# A nanobody against a gene transfer agent family protein, one substitution at a time

The target is a gene transfer agent family protein from Maritimibacter, and the sequence shown may be only one domain of it. The binder is a 120-residue nanobody. Structures and outcomes alike are computed here; nothing was measured in an assay.

Target sequence: MGKGMDPRSRKTFEADGKTWTLQFTTNALVELEEAVGKKIDAFLEAESHSLKDLRTMFWAGLIEHHPEVTQKQAGDIIDAAGGLEAIMGIINGAMTASLPEADAEDGSKGGAVGNGKAAA

Starting binder sequence: EVQLVESGGGLVQPGGSLRLSCTTSTSSFRYYTMGWYRQAPGKQRELVASIGFINYTTYADSMKGRFTISRDNARNTVFLEMNNLTTEDTAVYYCNAYREGRYRDASNYWGQGTQVTVSS

Predicted starting complex, target first:
């Protein structure tokens, strides 16, 4: 039952000839809160984020699968992947899959998705 | 089920500007990646711009800084500011709401579209 839930929150990307895995587990979010000194809701709802904040978020998403990565190394990985633009979509997807869903059935039953496909 | 309502389209002369708006009915708006796509007659629907829940933005290369996407989470609204419009920007513009699902296919909702016509 629970096994299928995690694969969609786990995202991979290639950088420097290596496959990196990003996932915001509960422990990753705890580490992120500690590193930024804010509760996760306050952090995510900020109007903007510094480069340090974004690197810290990325680093926190790496530690479940790459526990040896430092925050400086996370910055190096961002550069190798082509900069923040290259990885921000993956970060956004992995993070939203980890957050509570107010309506777990919000159109995932396929009705609205099928409509968009038919229109295209 | 999420409903998206676009507005702000219309007829404008080349070099002009328009501001598109899209309001959504979902209480979980802030967790969606919101986007604007367009479809000209005889062409495939193409990405114009998108904005993630942490305000990460992506633009199609052809927009070259002429378009700006933004969101107002308090009003469940996403905007597209379009400047220096040309006849090649004539299309139906569609609002899109996208979110990864935890246990099933991603949620993907489309508006009905708003016509933008750039003509002298």
């Amino acid at each position: 039952m629970g096994k299928g839930m995690d694969p969609r929150s786990r995202k991979t990307f290639e950088a420097d000839g290596k496959t990196w895995t990003l996932q915001f587990t509960t422990n990753a979010l705890v580490e992120l809160e500690e590193a930024v000194g804010k509760k996760i809701d306050a952090f995510l709802e900020a109007e903007s984020h510094s480069l340090k904040d974004l690197r810290t978020m990325f680093w926190a998403g790496l530690i479940e699968h790459h526990p040896e990565v430092t925050q400086k190394q996370a910055g190096d990985i961002i550069d190798a992947a082509g900069g923040l633009e290259a990885i921000m979509g993956i970060i956004n997807g992995a993070m939203t899959a980890s957050l509570p869903e107010a309506d777990a059935e919000d159109g995932s039953k396929g009705g609205a998705v099928g409509n968009g496909k038919a229109a295209a | 089920e999420v409903q998206l309502v676009e507005s702000g389209g219309g007829l404008v002369q080349p070099g002009g500007s328009l501001r598109l708006s899209c309001t959504t009915s979902t209480s979980s708006f802030r967790y969606y990646t919101m986007g604007w796509y367009r479809q000209a007659p005889g062409k495939q629907r193409e990405l114009v711009a998108s904005i993630g829940f942490i305000n990460y933005t992506t633009y199609a290369d052809s927009m070259k800084g002429r378009f700006t996407i933004s969101r107002d989470n308090a009003r469940n609204t996403v905007f597209l500011e379009m400047n220096n419009l040309t006849t090649e920007d004539t299309a139906v513009y569609y609002c899109n709401a996208y979110r990864e699902g935890r246990y099933r296919d991603a949620s993907n909702y489309w508006g009905q579209g708003t016509q933008v016509t750039v003509s002298s």

Residues are numbered sequentially along each chain as shown, not by an antibody scheme. In the starting model, all three CDRs meet the target. CDR2 sits on a largely apolar helical surface: F53 lies against L44, N92, M95, T96 and L99 of the target, I54 against H49, M57 and M88, and Y56 against M88. CDR1 adds Y31 on L99, R30 on E45 and a hydrogen bond from T33 to N92. CDR3 is more polar. Its E100 forms a salt bridge with K11, while R99 and R102 bond to the target's backbone around T96 to L99. This design is the first incumbent, the one each variant must beat.

## E100→I

E100, in CDR3, pairs its negative charge with the target's K11 and also rests against G93. The substitution swaps the acid for an aliphatic side chain. The variant is predicted to be the weaker binder, so the incumbent stays. The model does not settle on a position for I100. The likely cost is the charge pair with K11, which isoleucine cannot form.

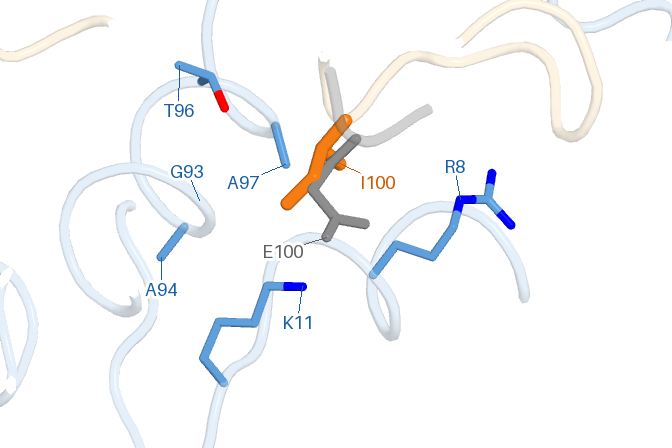
Close-up of E100→I laid onto the earlier design's pose, with the old side chain gray, the new one orange and target residues including R8, K11 and G93 blue. Each close-up shows one of several predicted models, with close polar atoms joined by dashes; a bond that most other predictions lack is treated as absent in the text.

## Y32→A + Y56→R

Y32 in CDR1 has no lasting contact with the target, whereas Y56 in CDR2 lies on M88, a helix residue. For this pair, the model expects binding to fall, and neither substitution is kept. Neither new side chain is placed with confidence. Arginine's charge probably suits the apolar M88 less well than a tyrosine ring, though the pair doesn't separate the two effects.

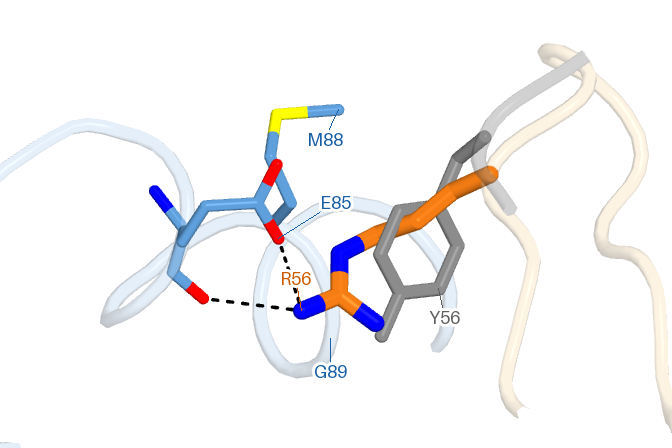
Close-up of Y56→R, with target residues E85, M88 and G89.

## N55→H + A106→P

N55, in CDR2, only grazes the target's E47, and A106, late in CDR3, makes no steady contact. Against the target, the double variant is predicted to perform better than the incumbent, and both substitutions are carried forward. H55 now rests on E47, P106 brushes R8, and the neighboring D105 gains a salt bridge with R8. A polar histidine, able to carry positive charge, plausibly suits acidic E47, but the share owed to each substitution is unknown.

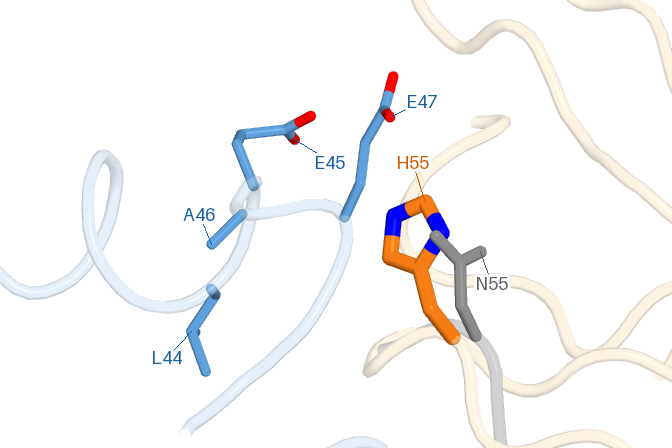
Close-up of N55→H, with target residues L44, E45, A46 and E47.

## Y56→A

Here Y56 is tested alone. In the incumbent it covers M88 and G89 on the target's helix, and alanine removes nearly all of that side chain. The variant is predicted to be the weaker binder, and Y56 stays. A56 has no confidently modeled contact. The simplest inference is that the ring's contact with M88 is worth having.

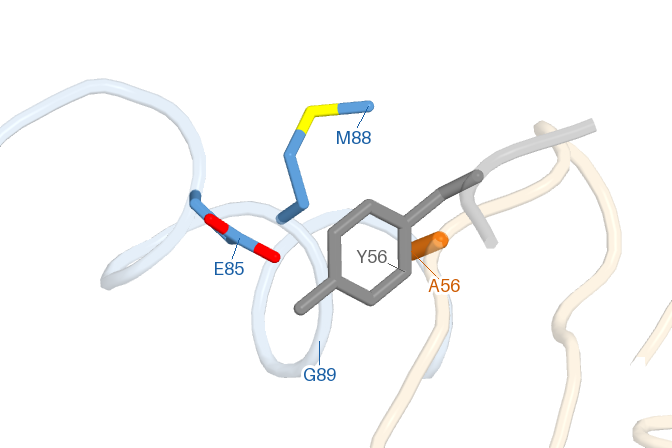
Close-up of Y56→A, with target residues E85, M88 and G89.

## G52→Y

G52, in CDR2, has no side chain and just brushes N92. Tyrosine places a large aromatic group there. For G52→Y, the model expects binding to rise by a large margin, and Y52 joins the incumbent. It lies across M88, G89 and N92, and the pose shifts so that Y32 now bonds to and rests on D106. A broad ring with a polar hydroxyl probably suits this mixed helical surface.

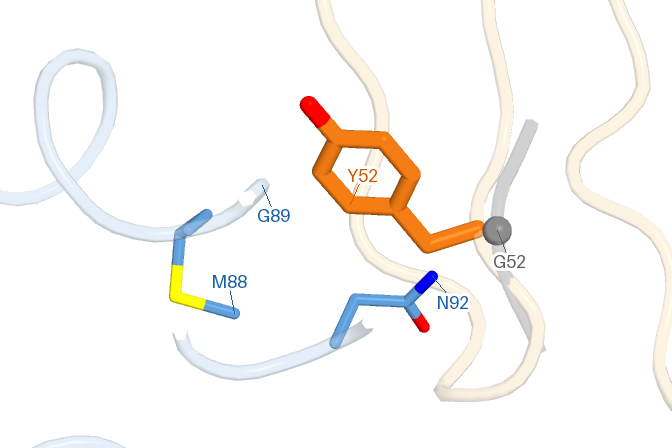
Close-up of G52→Y, with target residues M88, G89 and N92.

## Y31→Q + R102→K

Y31, in CDR1, covers L99, E101 and A102 and hydrogen-bonds to E101. R102, in CDR3, contacts D6 and S98, and its side chain bonds to the backbone of A97 and S98. Against the target, the double variant is predicted to perform worse than the incumbent, which stays. Q31 keeps only L99, K102 keeps a single backbone bond to E101, and R99 loses its salt bridge with D106. Glutamine's lack of an aromatic ring is a plausible part of the cost, but the pair leaves the blame unassigned.

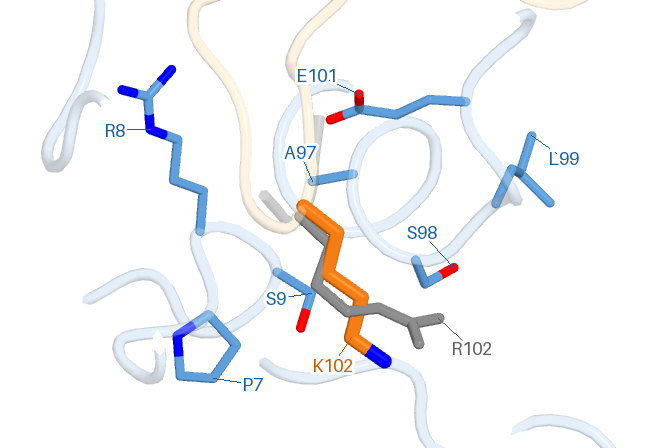
Close-up of R102→K, with target residues including P7, R8, S98 and E101.

## E100→G + Y103→D

E100 again holds the salt bridge with K11. Y103, further along CDR3, rests on the target's D103 and makes backbone hydrogen bonds to R8 and D103. The variant is predicted to be much the weaker binder, and neither substitution is kept. Neither new residue holds a steady contact, and the pose shifts. Glycine offers neither a charge for K11 nor a side chain to compensate, which may explain part of the drop.

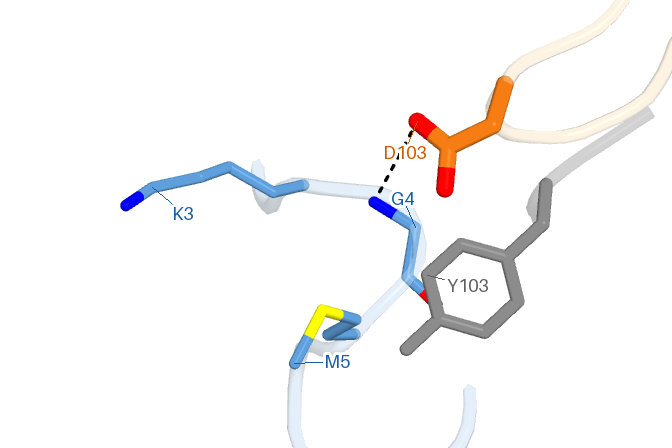
Close-up of Y103→D, the old binder laid onto the new pose, with target residues K3, G4 and M5.

## Y52→L + I54→S

Both positions are in CDR2. Y52 covers M88, G89 and N92; I54 sits on M57 and M88, with a backbone hydrogen bond to H49. For this pair, the model expects binding to fall sharply, so Y52 and I54 remain. L52 still touches M88 and N92, but S54 merely skims H49 and M88. Small, polar serine is probably a poor match for two methionines, though leucine's share can't be separated.

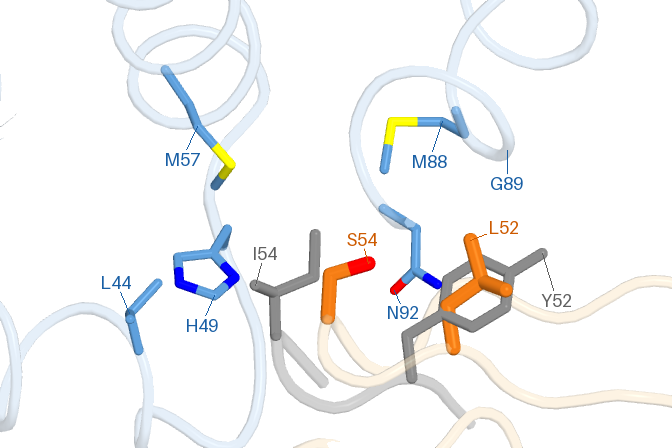
Close-up of Y52→L and I54→S, with target residues including H49, M57, M88 and N92.

## S28→N + G101→H

S28, in CDR1, grazes A104, E105 and D106 of the target. G101, in CDR3, makes similarly faint contact with R8, A97, A102 and D103. Against the target, this form is predicted to perform better than the incumbent, and both substitutions are carried forward. N28 now rests on A102, while H101 contacts and hydrogen-bonds to E101. Histidine's polarity plausibly suits that acid, but the gain belongs to the pair.

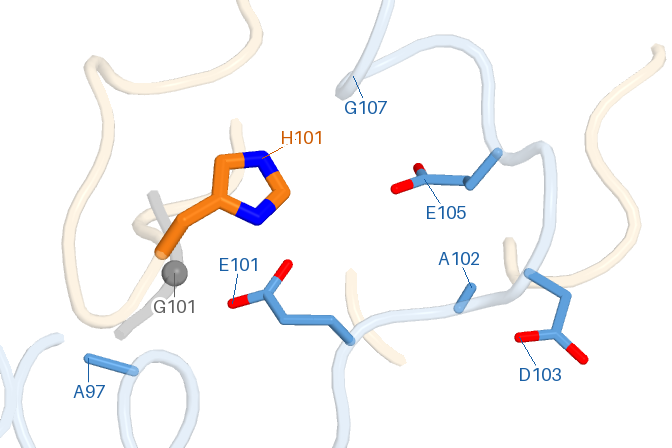
Close-up of G101→H, with target residues including A97, E101, A102 and D103.

## Y52→A + Y103→N

Y52 still spans M88, G89 and N92, and Y103 now lies on P7. This variant trims both aromatic side chains. It is predicted to be the weaker binder, and the incumbent is unchanged. A52 reaches only N92, N103 makes a backbone hydrogen bond to E101, and R102 loses its contact with P7. Less side chain on the M88 surface is a likely contributor, with N103's part unresolved.

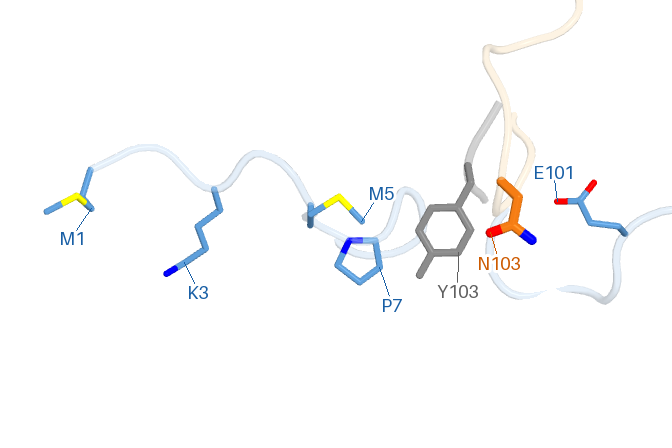
Close-up of Y103→N, with target residues including M5, P7 and E101.

## H101→Y + R102→W

H101 rests on E101 and hydrogen-bonds to it. R102 lies on P7 and makes backbone hydrogen bonds to R8 and E101. For this pair, the model expects binding to fall, so H101 and R102 stay. Y101 still touches E101 but without the hydrogen bond, a possible cost. W102 actually spreads over more of the target, reaching P7, S9, A97 and S98, so contact alone does not account for the result.

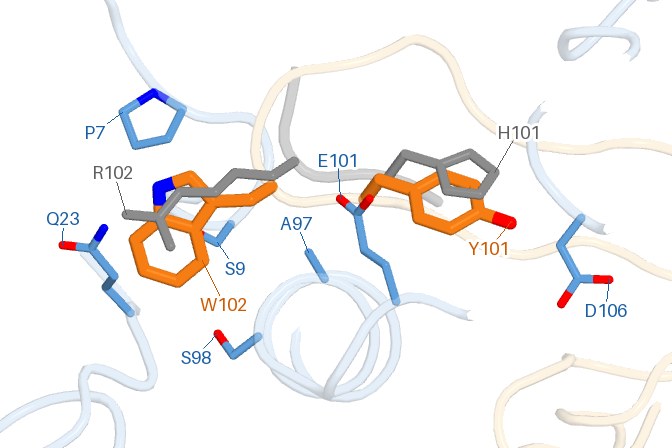
Close-up of H101→Y and R102→W, with target residues including P7, S9, A97 and E101.

## E100→I on the newer incumbent

The E100 substitution now meets a changed background. E100 bridges to K11 and touches G93 and A97. Against the target, the isoleucine form is predicted to perform worse than the incumbent, and E100 stays. I100 rests on R8 instead. Trading a charge pair for an aliphatic group beside a positively charged residue is probably unfavorable here.

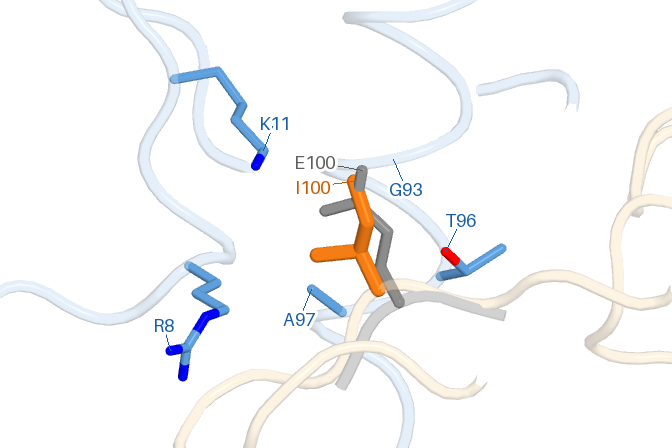
Close-up of E100→I, with target residues including R8, K11, G93 and A97.

## Y32→S + D105→Q

Y32 now only skims E105, while D105, in CDR3, forms a salt bridge with R8. Both substitutions shorten or neutralize what was there. The variant is predicted to be neither stronger nor weaker, to within the model's resolution, and the incumbent is kept. S32 has no steady contact and Q105 barely reaches R8. The D105 salt bridge may therefore contribute little, unless the other change offsets its loss.

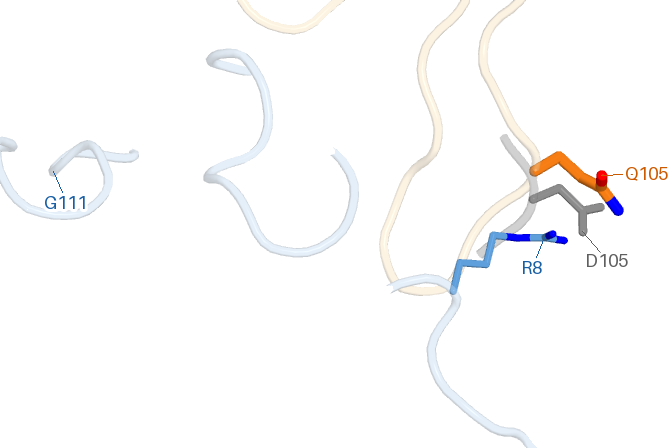
Close-up of D105→Q, with target residues R8 and G111.

## Y31→V + Y56→V

Y31 lies on L99, and Y56 on L54 and M88. Valine keeps both positions apolar but takes away the rings. For this pair, the model expects binding to fall, and both tyrosines remain. V31 still meets L99 and V56 still meets M88, but L54 is lost. Valine's smaller surface is the likely problem, at one position or both.

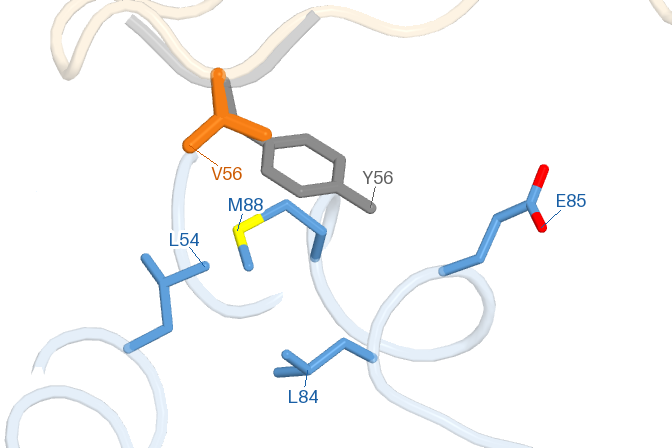
Close-up of Y56→V, with target residues L54, L84, E85 and M88.

## F53→I

F53, at the center of CDR2, lies on L44, T96 and L99 and makes a backbone hydrogen bond to N92. Isoleucine is apolar too, but smaller and not aromatic. Against the target, this form is predicted to perform better than the incumbent, and I53 is carried forward. It meets L44, M95 and T96 and keeps the bond to N92. Elsewhere, R30 gains a salt bridge with D41 and N73 a hydrogen bond to E45. A compact aliphatic group may simply fit this apolar patch better.

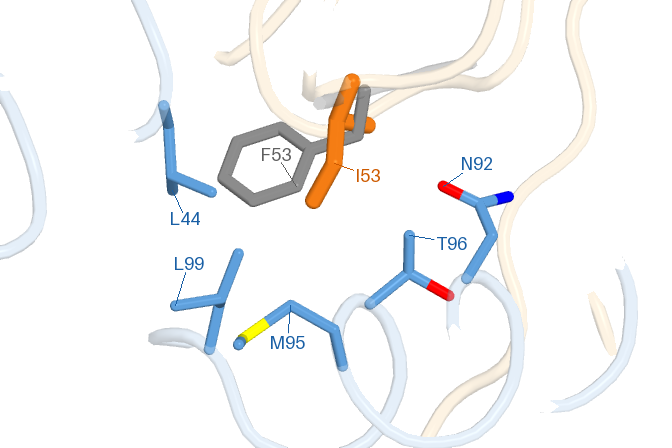
Close-up of F53→I, with target residues L44, N92, M95, T96 and L99.

## E100→I beside I53

With I53 in place, E100 still forms its salt bridge with K11, and isoleucine once more removes the charge. The variant is predicted to be neither stronger nor weaker, so the incumbent keeps E100. This time I100 finds replacements: it rests on R8, K11 and G93 and makes backbone hydrogen bonds to T96 and A97. Those contacts plausibly offset the lost charge pair.

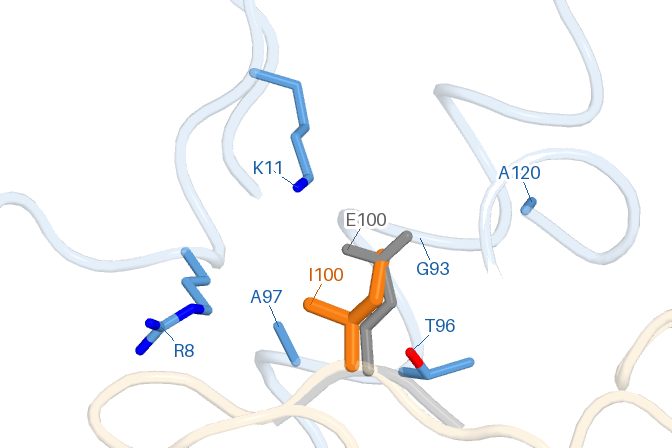
Close-up of E100→I, with target residues including R8, K11, G93 and T96.

## R102→K

R102 rests on P7, makes backbone hydrogen bonds to R8 and A97, and uses its side chain to bond to the backbone of S98. Lysine is tested here without a partner. For R102→K, the model expects binding to hold, and the incumbent stays. K102 keeps P7 and the R8 bond but loses those to A97 and S98. The retained positive charge may be why the swap is tolerated.

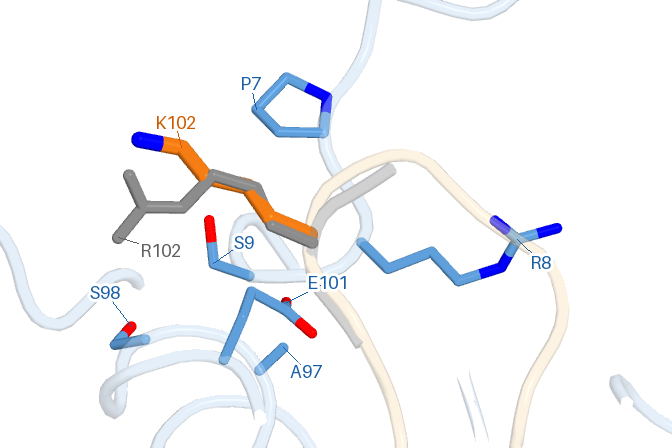
Close-up of R102→K, with target residues including P7, R8, A97 and S98.

## Y52→W + Y98→L

Y52 covers M88, G89 and N92; Y98, at the start of CDR3, has no steady contact with the target. Against the target, the double variant is predicted to perform far worse than the incumbent, and neither substitution is kept. W52 touches the same three residues, and L98 touches none. I53 loses L44, but that seems too small a change to explain so large a drop. The contacts leave the cause open.

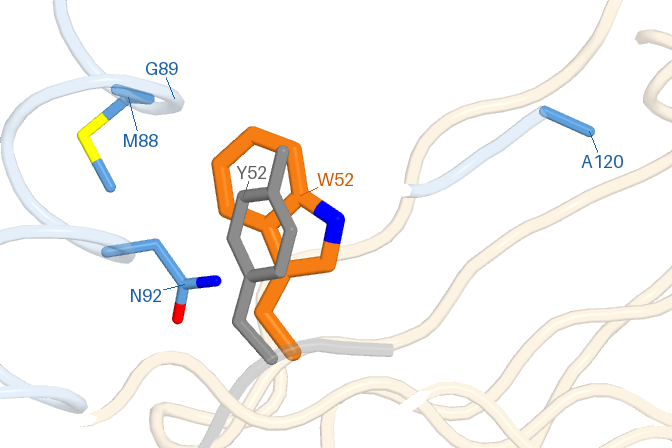
Close-up of Y52→W, with target residues including M88, G89 and N92.

## D105→P

D105 again pairs with R8, and proline removes both its charge and its polarity. The variant is predicted to be on a par with the incumbent, which is retained. P105 just grazes R8, while I54 regains contact with M88. As an inference, the salt bridge at this position adds little to the predicted binding.

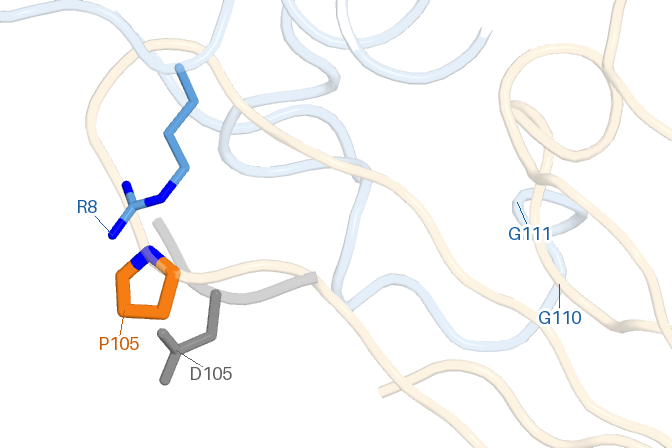
Close-up of D105→P, with target residues R8, G110 and G111.

## The final design

The best design overall is the incumbent formed at F53→I. It carries S28→N, G52→Y, F53→I, N55→H, G101→H and A106→P, and is predicted to bind far better than the start.

Final binder sequence: EVQLVESGGGLVQPGGSLRLSCTTSTSNFRYYTMGWYRQAPGKQRELVASIYIIHYTTYADSMKGRFTISRDNARNTVFLEMNNLTTEDTAVYYCNAYREHRYRDPSNYWGQGTQVTVSS

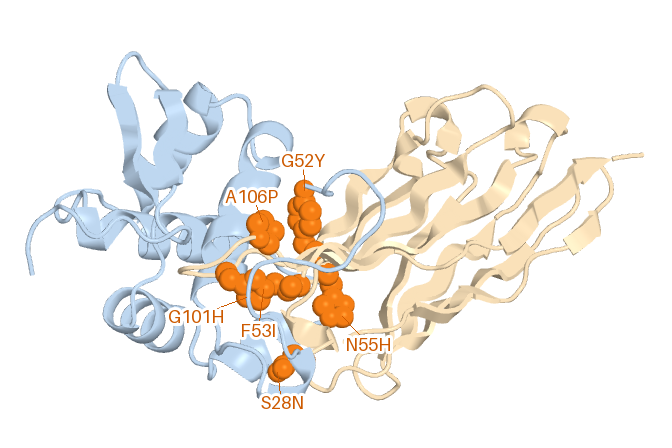
The whole final complex, target pale blue and binder pale orange, with side chains that differ from the start as orange spheres.

## What this target wants from a binder

The predictions favor a CDR2 that covers the target's helical surface with well-chosen apolar and aromatic groups. Position 52 wants tyrosine: it brought a large gain over glycine on its own, and leucine, alanine and tryptophan all appeared in weaker variants, though always with a second change. Position 53 favors isoleucine over phenylalanine against L44, M95 and T96. Position 54 should probably stay aliphatic near M57, since serine featured in a sharp drop. Position 56 wants tyrosine on M88; alanine alone was predicted to weaken binding, and arginine and valine did no better in pairs.

In CDR1, an aromatic residue at 31 looks sensible against L99, although glutamine and valine were tried only in combination. Around the target's acids, histidine at 55 near E47 and at 101 near E101 accompanies predicted gains, each shared with a partner substitution.

In CDR3, an acid at 100 is the safer choice opposite K11. Isoleucine lost twice and drew level once, when it found other contacts. Position 102 tolerates lysine in the later background, so a positive charge there is reasonable, while tryptophan appeared only in a weaker pair. Tyrosine at 103 is worth keeping, with the caution that aspartate and asparagine were never tested alone. Position 105 is permissive, salt bridge or not.

What to avoid, on these predictions, is stripping the rings from 52 and 56, putting a small polar group at 54, or judging a substitution by contact count alone. Tryptophan at 52 and at 102 kept or widened contact in variants that still fell behind.